Q: A lone phenylalanine, on a loop beside a mostly helical patch, marks the site on this target, a eukaryotic UBC core domain-containing protein. Facing it is a 90-residue minibinder.

Target: MSLTSAKRLRKEMHKLQTSPPDEDIRMSADEDDIRQWRAYIRGPPDTPFAGGIYELKITVGQQYPMVPPCMRFVTKVFHPNVHFNTGEICLNILKKDWSPAWSLQGACRAILALLAHPEADSPLNCDAGNMVRAGDMRAFRSVARLYNEELASKDWPADF

Starting binder: MKREIKIVRKILEILEENKEELSRIEFSLADKELIRLYRKHGLNPYAAALVIARARLYVREKYGELPPDEMTYEEFKALLKAFLKYLESR

The two are predicted to dock like this:
Amino acid sequence: MSLTSAKRLRKEMHKLQTSPPDEDIRMSADEDDIRQWRAYIRGPPDTPFAGGIYELKITVGQQYPMVPPCMRFVTKVFHPNVHFNTGEICLNILKKDWSPAWSLQGACRAILALLAHPEADSPLNCDAGNMVRAGDMRAFRSVARLYNEELASKDWPADF
Amino acid sequence: MKREIKIVRKILEILEENKEELSRIEFSLADKELIRLYRKHGLNPYAAALVIARARLYVREKYGELPPDEMTYEEFKALLKAFLKYLESR
């Protein structure tokens, strides 16, 4: 139990509820558990993810914000830094570069930046990483777009 | 490995069965017409796209350069046959 962690999460929730909806990020905590969040992000323009809405699951521990949240894709995405089957995300600000100055929404925005700028040197998805490192961007974009068109939602969920 | 061989063989069958239609166009990896044909013949288009991407990387490793982004029917078939031979020899 951490009163500081719960207070921080309620503050983030309040800010989301009282602000205009973000153009690219919508998110909310579960009604029964402020430490379980769902987020939906819009694929960045000029990427093979454009036009897709992707669901993220966020689990927040008792030591948040001193410790980062655990975040993963629920929607399948073909990207070098996302494990295809588990949705695990390889991003330094979710690990060693985390700072309490980040917020859950800020972390979602960092994930959007990662989608637009893959880091192919340490892939969690070897097929995607191999395509990018080899310079086969046509193959990478084609496969990623196929998954986007088939698996990502086209609209925000009704209650978000 | 065995599943990749089955997928490559299935793609080659689809190409042969639709040769007249496909000989008139050039292909990208995720060409809409190919995807439609994969689905029509019960082949998972995601699996097909990944196997083709791996075949392109094999050619790059062997010959030092990537195949063209768009390929003719004969070039595409040759790519897949070369990759199939490689898979069967391992």

How are the variants judged?

A: Each is compared with the template, the best design so far, from which it is made. Every structure, outcome and effect on binding described here is predicted by computation rather than measured.

Q: The binder's Leu29 sits in a loop, against the target's Ala139 and Ser142. What does L29I do?

A: It outperforms the starting design in silico and becomes the template. Ile29 keeps the contact with Ala139 and lets go of Ser142. A compact nonpolar side chain, branched near the backbone, may fit this spot better.

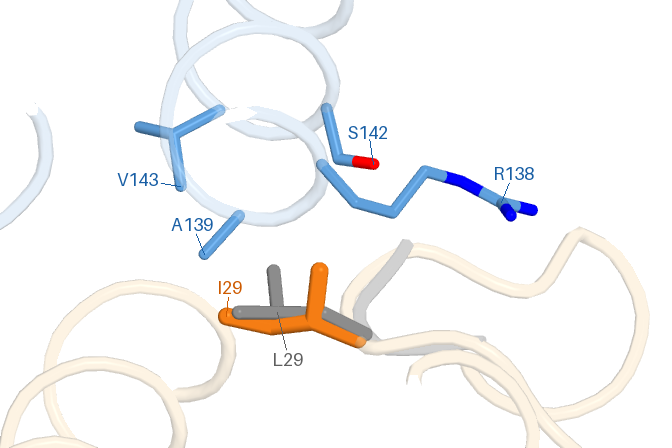
L29I, with the old side chain in gray, the new one in orange, and target residues Arg138, Ala139, Ser142 and Val143 in blue. Throughout, dashed lines are the polar contacts of just the one model drawn; only those that persist from model to model count as bonds in the text.

Q: What about F27L+V51A+V59A? The binder's Phe27 is in a loop, Val51 and Val59 are in helix 3, and none touches the target steadily.

A: This variant outperforms the template in silico by a wide margin, and all three substitutions carry forward. The new residues make no steady target contact either. Elsewhere, binder Tyr46 reaches target Leu151, binder Ala30 leaves target Ser142, and binder Arg60 loses its hydrogen bond to the backbone of target Ala134. Smaller side chains may let the binder settle differently, but no single substitution can be credited.

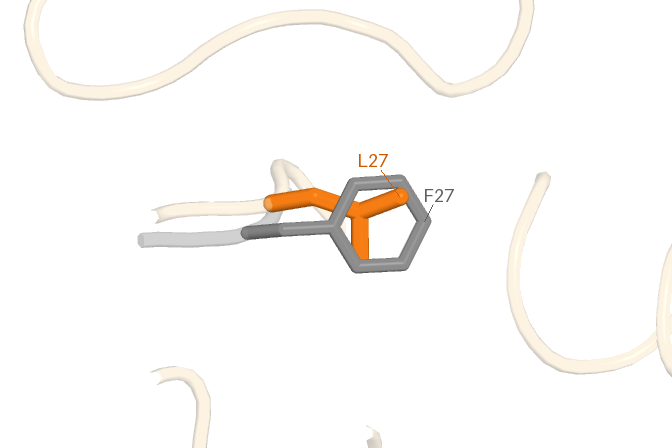
F27L, with no target residue near enough to be drawn.

Q: Leu66, in a binder loop, rests against the target's Asp136. How does L66V fare?

A: It underperforms badly in silico, so leucine stays. Val66 still meets Asp136, but binder Ile35 comes off target Leu146, and the salt bridge from binder Glu70 to target Arg138 disappears. The shorter side chain may shift the loop, with effects across the interface.

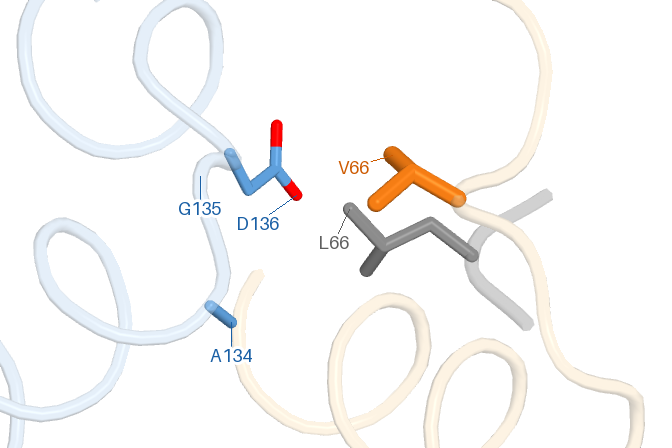
L66V beside target Ala134, Gly135 and Asp136.

Q: The same aspartate forms a salt bridge with Arg56 in the binder's helix 3. What happens with R56A?

A: In silico, it underperforms severely and is dropped. The prediction cannot place this binder on the target with confidence, so there are no new contacts to describe. Alanine has neither arginine's reach nor its charge, which suggests that the bridge helps anchor the complex.

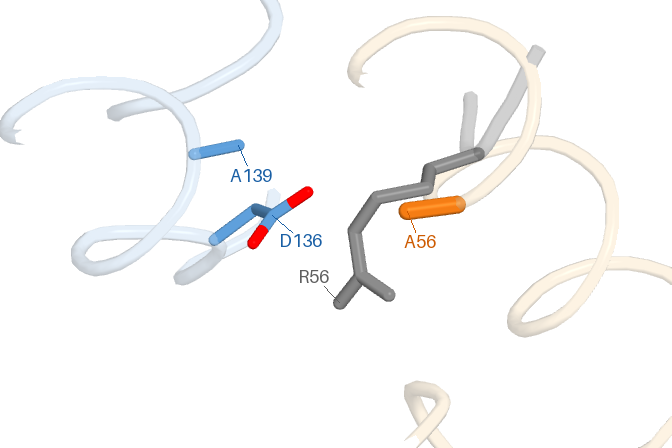
R56A with target Asp136 and Ala139.

Q: Binder Ile29 touches target Ala139. What if I29E puts a charge there?

A: The variant underperforms in silico, and isoleucine remains. Yet Glu29 touches Ala139, hydrogen-bonds to target Ser142 and forms a salt bridge with target Arg138, while binder Asp69 gains a backbone hydrogen bond to that arginine. Perhaps these bonds do not repay the cost of stripping water from a carboxylate.

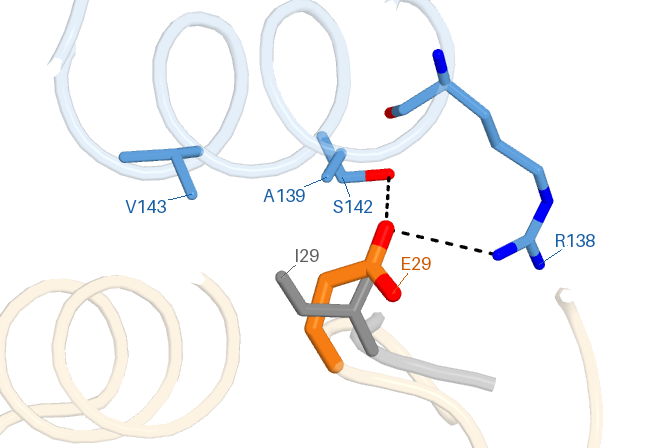
I29E among target Arg138, Ala139, Ser142 and Val143.

Q: Leu57, in the binder's helix 3, lies against the target's Asn130 and Met131. How does L57E compare?

A: It underperforms the template heavily in silico and is discarded. Glu57 has no lasting contact with the target. Binder Tyr46 also loses target Leu151, though binder Ala30 regains target Ser142. The methionine probably needs nonpolar cover, which glutamate supplies poorly.

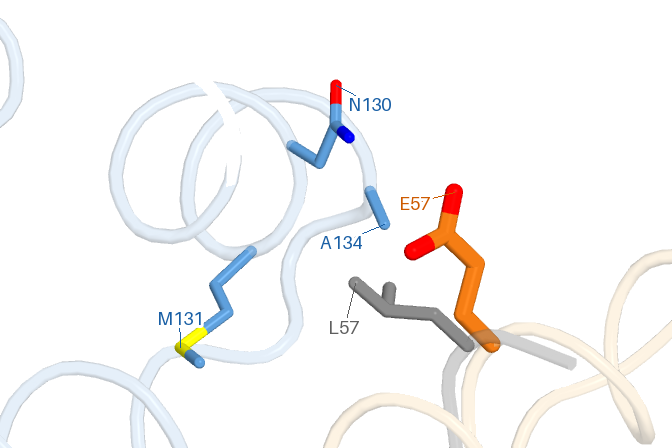
L57E facing target Asn130, Met131 and Ala134.

Q: In the binder's helix 2, Ile35 meets the target's Leu146. What comes of I35R?

A: This one underperforms by a large margin in silico, leaving the template unchanged. Arg35 still lies on Leu146 and adds a salt bridge to target Glu149, so the contacts alone do not explain the result. A long, charged side chain may be a poor replacement for snug hydrophobic packing.

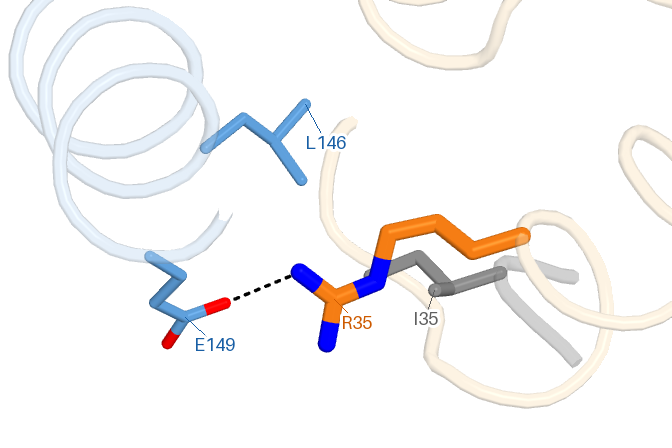
I35R with target Leu146 and Glu149.

Q: And I35V, which shortens that same partner of Leu146 by one carbon?

A: It underperforms in silico, though less sharply, and Ile35 is retained. Val35 only grazes Leu146. Binder Tyr46 loses target Leu151, while binder Ala30 recovers target Ser142 and binder Arg60 its hydrogen bond to target Ala134. Taken together, the variants suggest that this position needs both nonpolar character and enough reach.

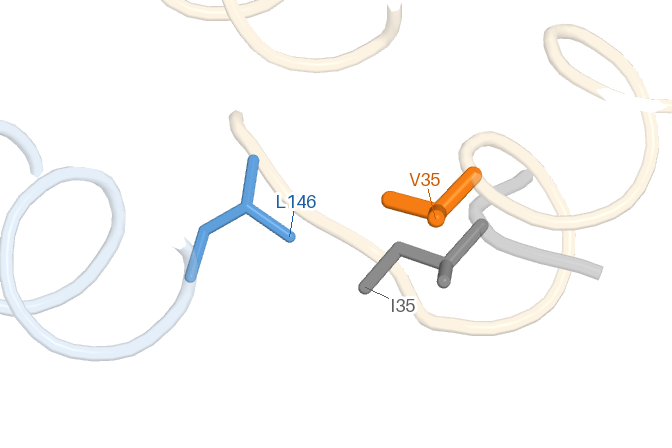
I35V next to target Leu146.

Q: Tyr46, in the binder's helix 3, spreads over the target's Leu146, Tyr147, Glu150 and Leu151. What is predicted for Y46E?

A: It outperforms the template in silico and takes its place. Glu46 keeps those contacts except Leu151, although it brings a negative charge close to Glu150. Binder Pro45 now touches Glu150, and binder Leu50 reaches target Val143. Removing the bulky ring may let the helix seat more closely, outweighing the repulsion.

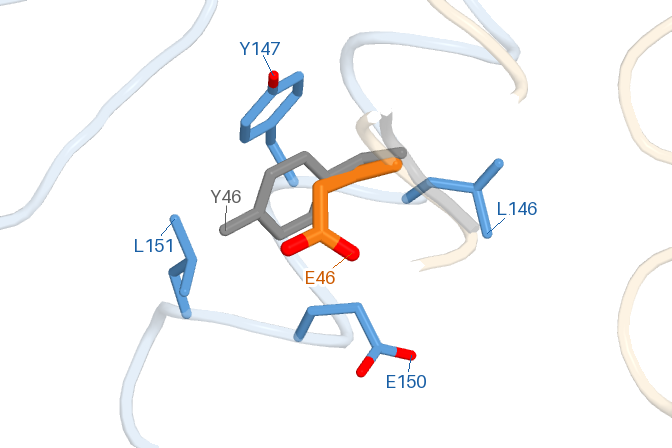
Y46E against target Leu146, Tyr147, Glu150 and Leu151.

Q: E65R reverses the charge of Glu65, a binder loop residue with no steady target contact. Does it matter?

A: Yes, the variant outperforms in silico and is the new template. Arg65 finds no steady partner either, so direct contacts offer no explanation. A longer-range attraction to acidic target residues is one possibility.

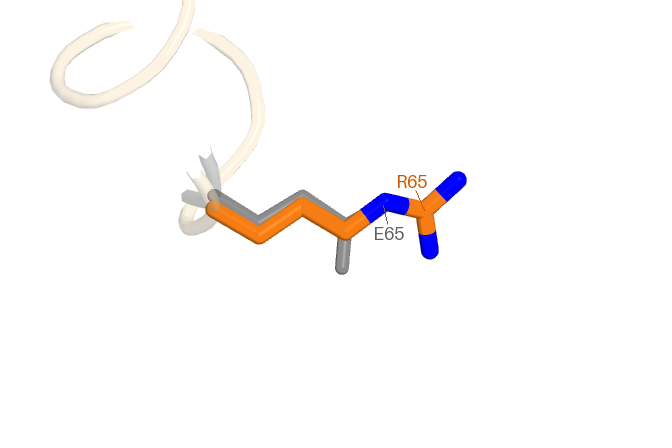
E65R, with no target residue close enough to show.

Q: Arg54, in the binder's helix 3, makes a salt bridge with the target's Asp127. What does R54N do?

A: It underperforms in silico, so arginine stays. Asn54 hardly reaches Asp127, and binder Leu50 slips off target Val143. A short, neutral amide probably cannot hold this stretch of helix in place as the charge pair does.

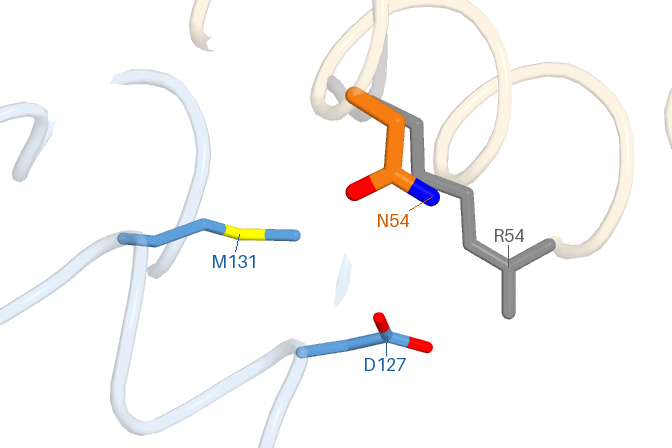
R54N near target Asp127 and Met131.

Q: Returning to binder Ile29 and its contact with target Ala139, how does I29V do?

A: It runs about level with the template in silico, and is not adopted. Val29 touches both Ala139 and target Ser142. Valine shares isoleucine's nonpolar, beta-branched shape, which may count for more here than exact length.

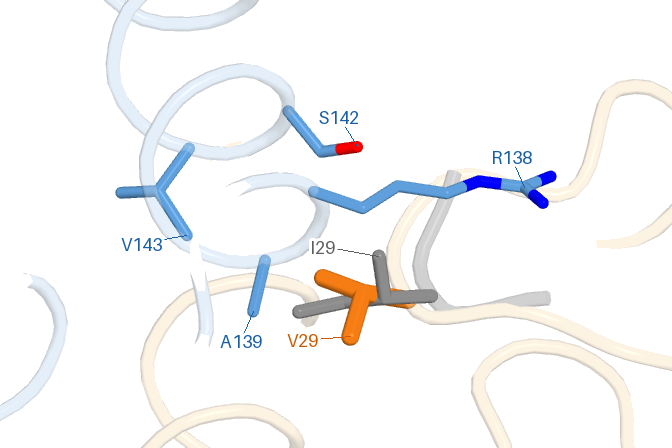
I29V with target Arg138, Ala139, Ser142 and Val143.

Q: And I29Y, which offers Ala139 an aromatic ring in place of that isoleucine?

A: That variant greatly underperforms in silico and is set aside. Tyr29 lies against the target's Arg138, Ala139 and Ser142, and hydrogen-bonds to the backbone of Arg138 and Ala139. The ring may be too large for the loop to accommodate comfortably. As with glutamate, extra contacts do not ensure better predicted binding.

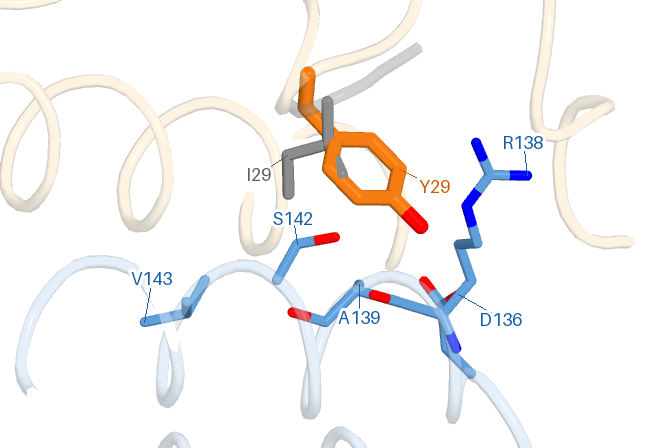
I29Y among target Asp136, Arg138, Ala139, Ser142 and Val143.

Q: Binder Glu46 touches the target's Leu146, Tyr147 and the like-charged Glu150. What happens when E46R flips its charge?

A: The two designs are roughly tied in silico, and Glu46 stays. Arg46 keeps those contacts, forms a salt bridge with Glu150 and reaches target Leu151, but binder Leu50 loses target Val143. The gains and the loss may cancel. Either flexible side chain seems to suit this position, whatever its charge.

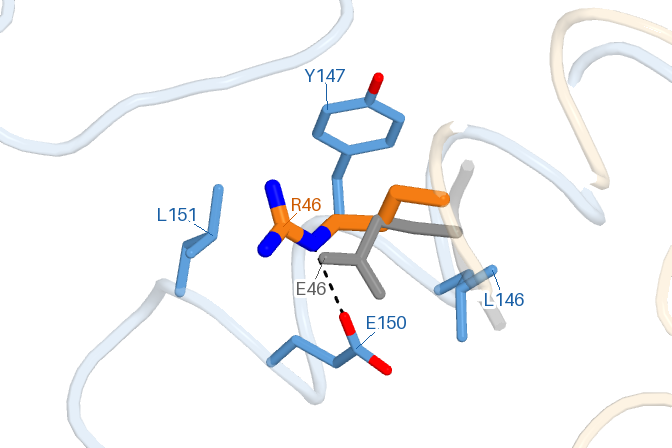
E46R beside target Leu146, Tyr147, Glu150 and Leu151.

Q: Consider L50Y+R54N+D69K. In helix 3, binder Leu50 touches target Phe78, Asp127 and Val143, and binder Arg54 pairs with Asp127. The binder's loop residue Asp69 rests on target Arg138, near the like charge of target Asp136. How does the combination fare?

A: It underperforms drastically in silico, and none of it is kept. No reliable placement on the target emerges, so the new contacts are unknown. R54N is already unfavorable alone, and tyrosine may crowd Phe78, but the effects of L50Y and D69K cannot be separated out.

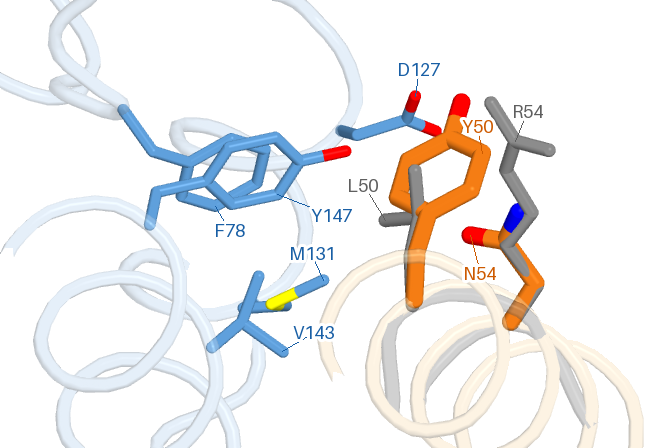
L50Y+R54N, with the variant laid onto the template's pose, near target Phe78, Asp127, Met131, Val143 and Tyr147.

Q: Ala53, in the binder's helix 3, sits against the target's Met131. What does A53I give?

A: A variant that strongly underperforms in silico, so alanine is retained. Ile53 touches target Phe78, Met131 and Val143, but binder Leu50 loses Phe78 and Val143, and binder Glu46 loses target Leu146. The binder's Ile29 and Ala30 pick up target Val143 and Ser142, respectively. The added bulk appears to displace its neighbors from packing that already fits.

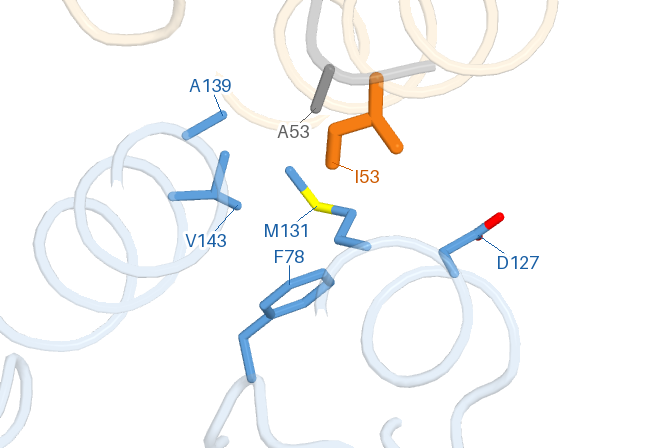
A53I amid target Phe78, Asp127, Met131, Ala139 and Val143.

Q: One helical turn away, binder Ala49 just brushes the target's Val143 and Leu146. What about A49L?

A: It performs much like the template in silico and is not carried forward. Leu49 makes fuller contact with both, and binder Arg60 regains its hydrogen bond to target Ala134. However, binder Ile35 loses Leu146 and binder Glu46 no longer rests on target Glu150. Leucine seems to trade one set of contacts for another.

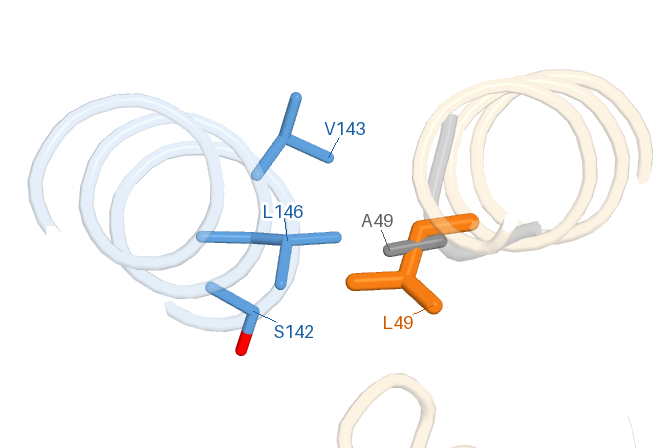
A49L with target Ser142, Val143 and Leu146.

Q: Which design comes out best overall?

A: The one carrying F27L+L29I+Y46E+V51A+V59A+E65R. It far outperforms the starting binder in silico, and its interface is predicted with confidence.

Final binder: MKREIKIVRKILEILEENKEELSRIELSIADKELIRLYRKHGLNPEAAALAIARARLYAREKYGRLPPDEMTYEEFKALLKAFLKYLESR

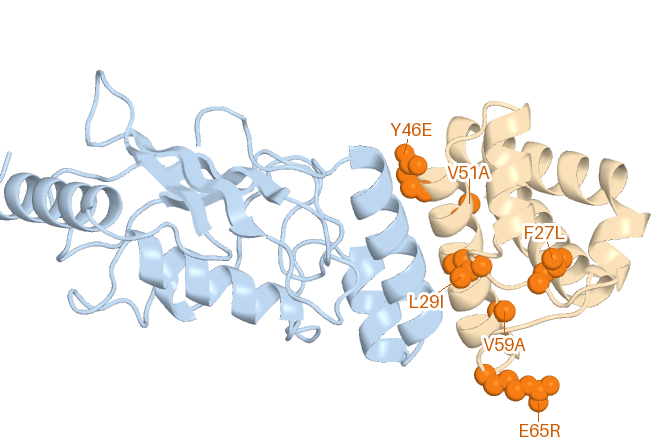
The whole final complex, with the target in pale blue, the binder in pale orange, and side chains that differ from the start as orange spheres.

Q: So what does this target want from a binder?

A: The predictions favor a closely fitted nonpolar center on the binder's helix 3: Leu50 against target Phe78 and Val143, with a small Ala53 and a larger Leu57 against target Met131. Beside it, they favor a compact, beta-branched residue at binder position 29 for target Ala139, and isoleucine at position 35 for target Leu146.

Salt bridges surround this center. The binder's Arg54 and Arg56 pair with the target's Asp127 and Asp136, and replacing either weakens predicted binding. Binder Arg39 and Glu70 pair with target Glu150 and Arg138, though no variant alters them. Binder position 46 accepts glutamate or arginine, and position 49 alanine or leucine. Away from direct contact, the predictions favor Arg65 and, as a group, the smaller Leu27, Ala51 and Ala59.

They disfavor bulk at binder positions 29 and 53, glutamate at 29 or 57, arginine at 35, and shortening Ile35 or Leu66 to valine.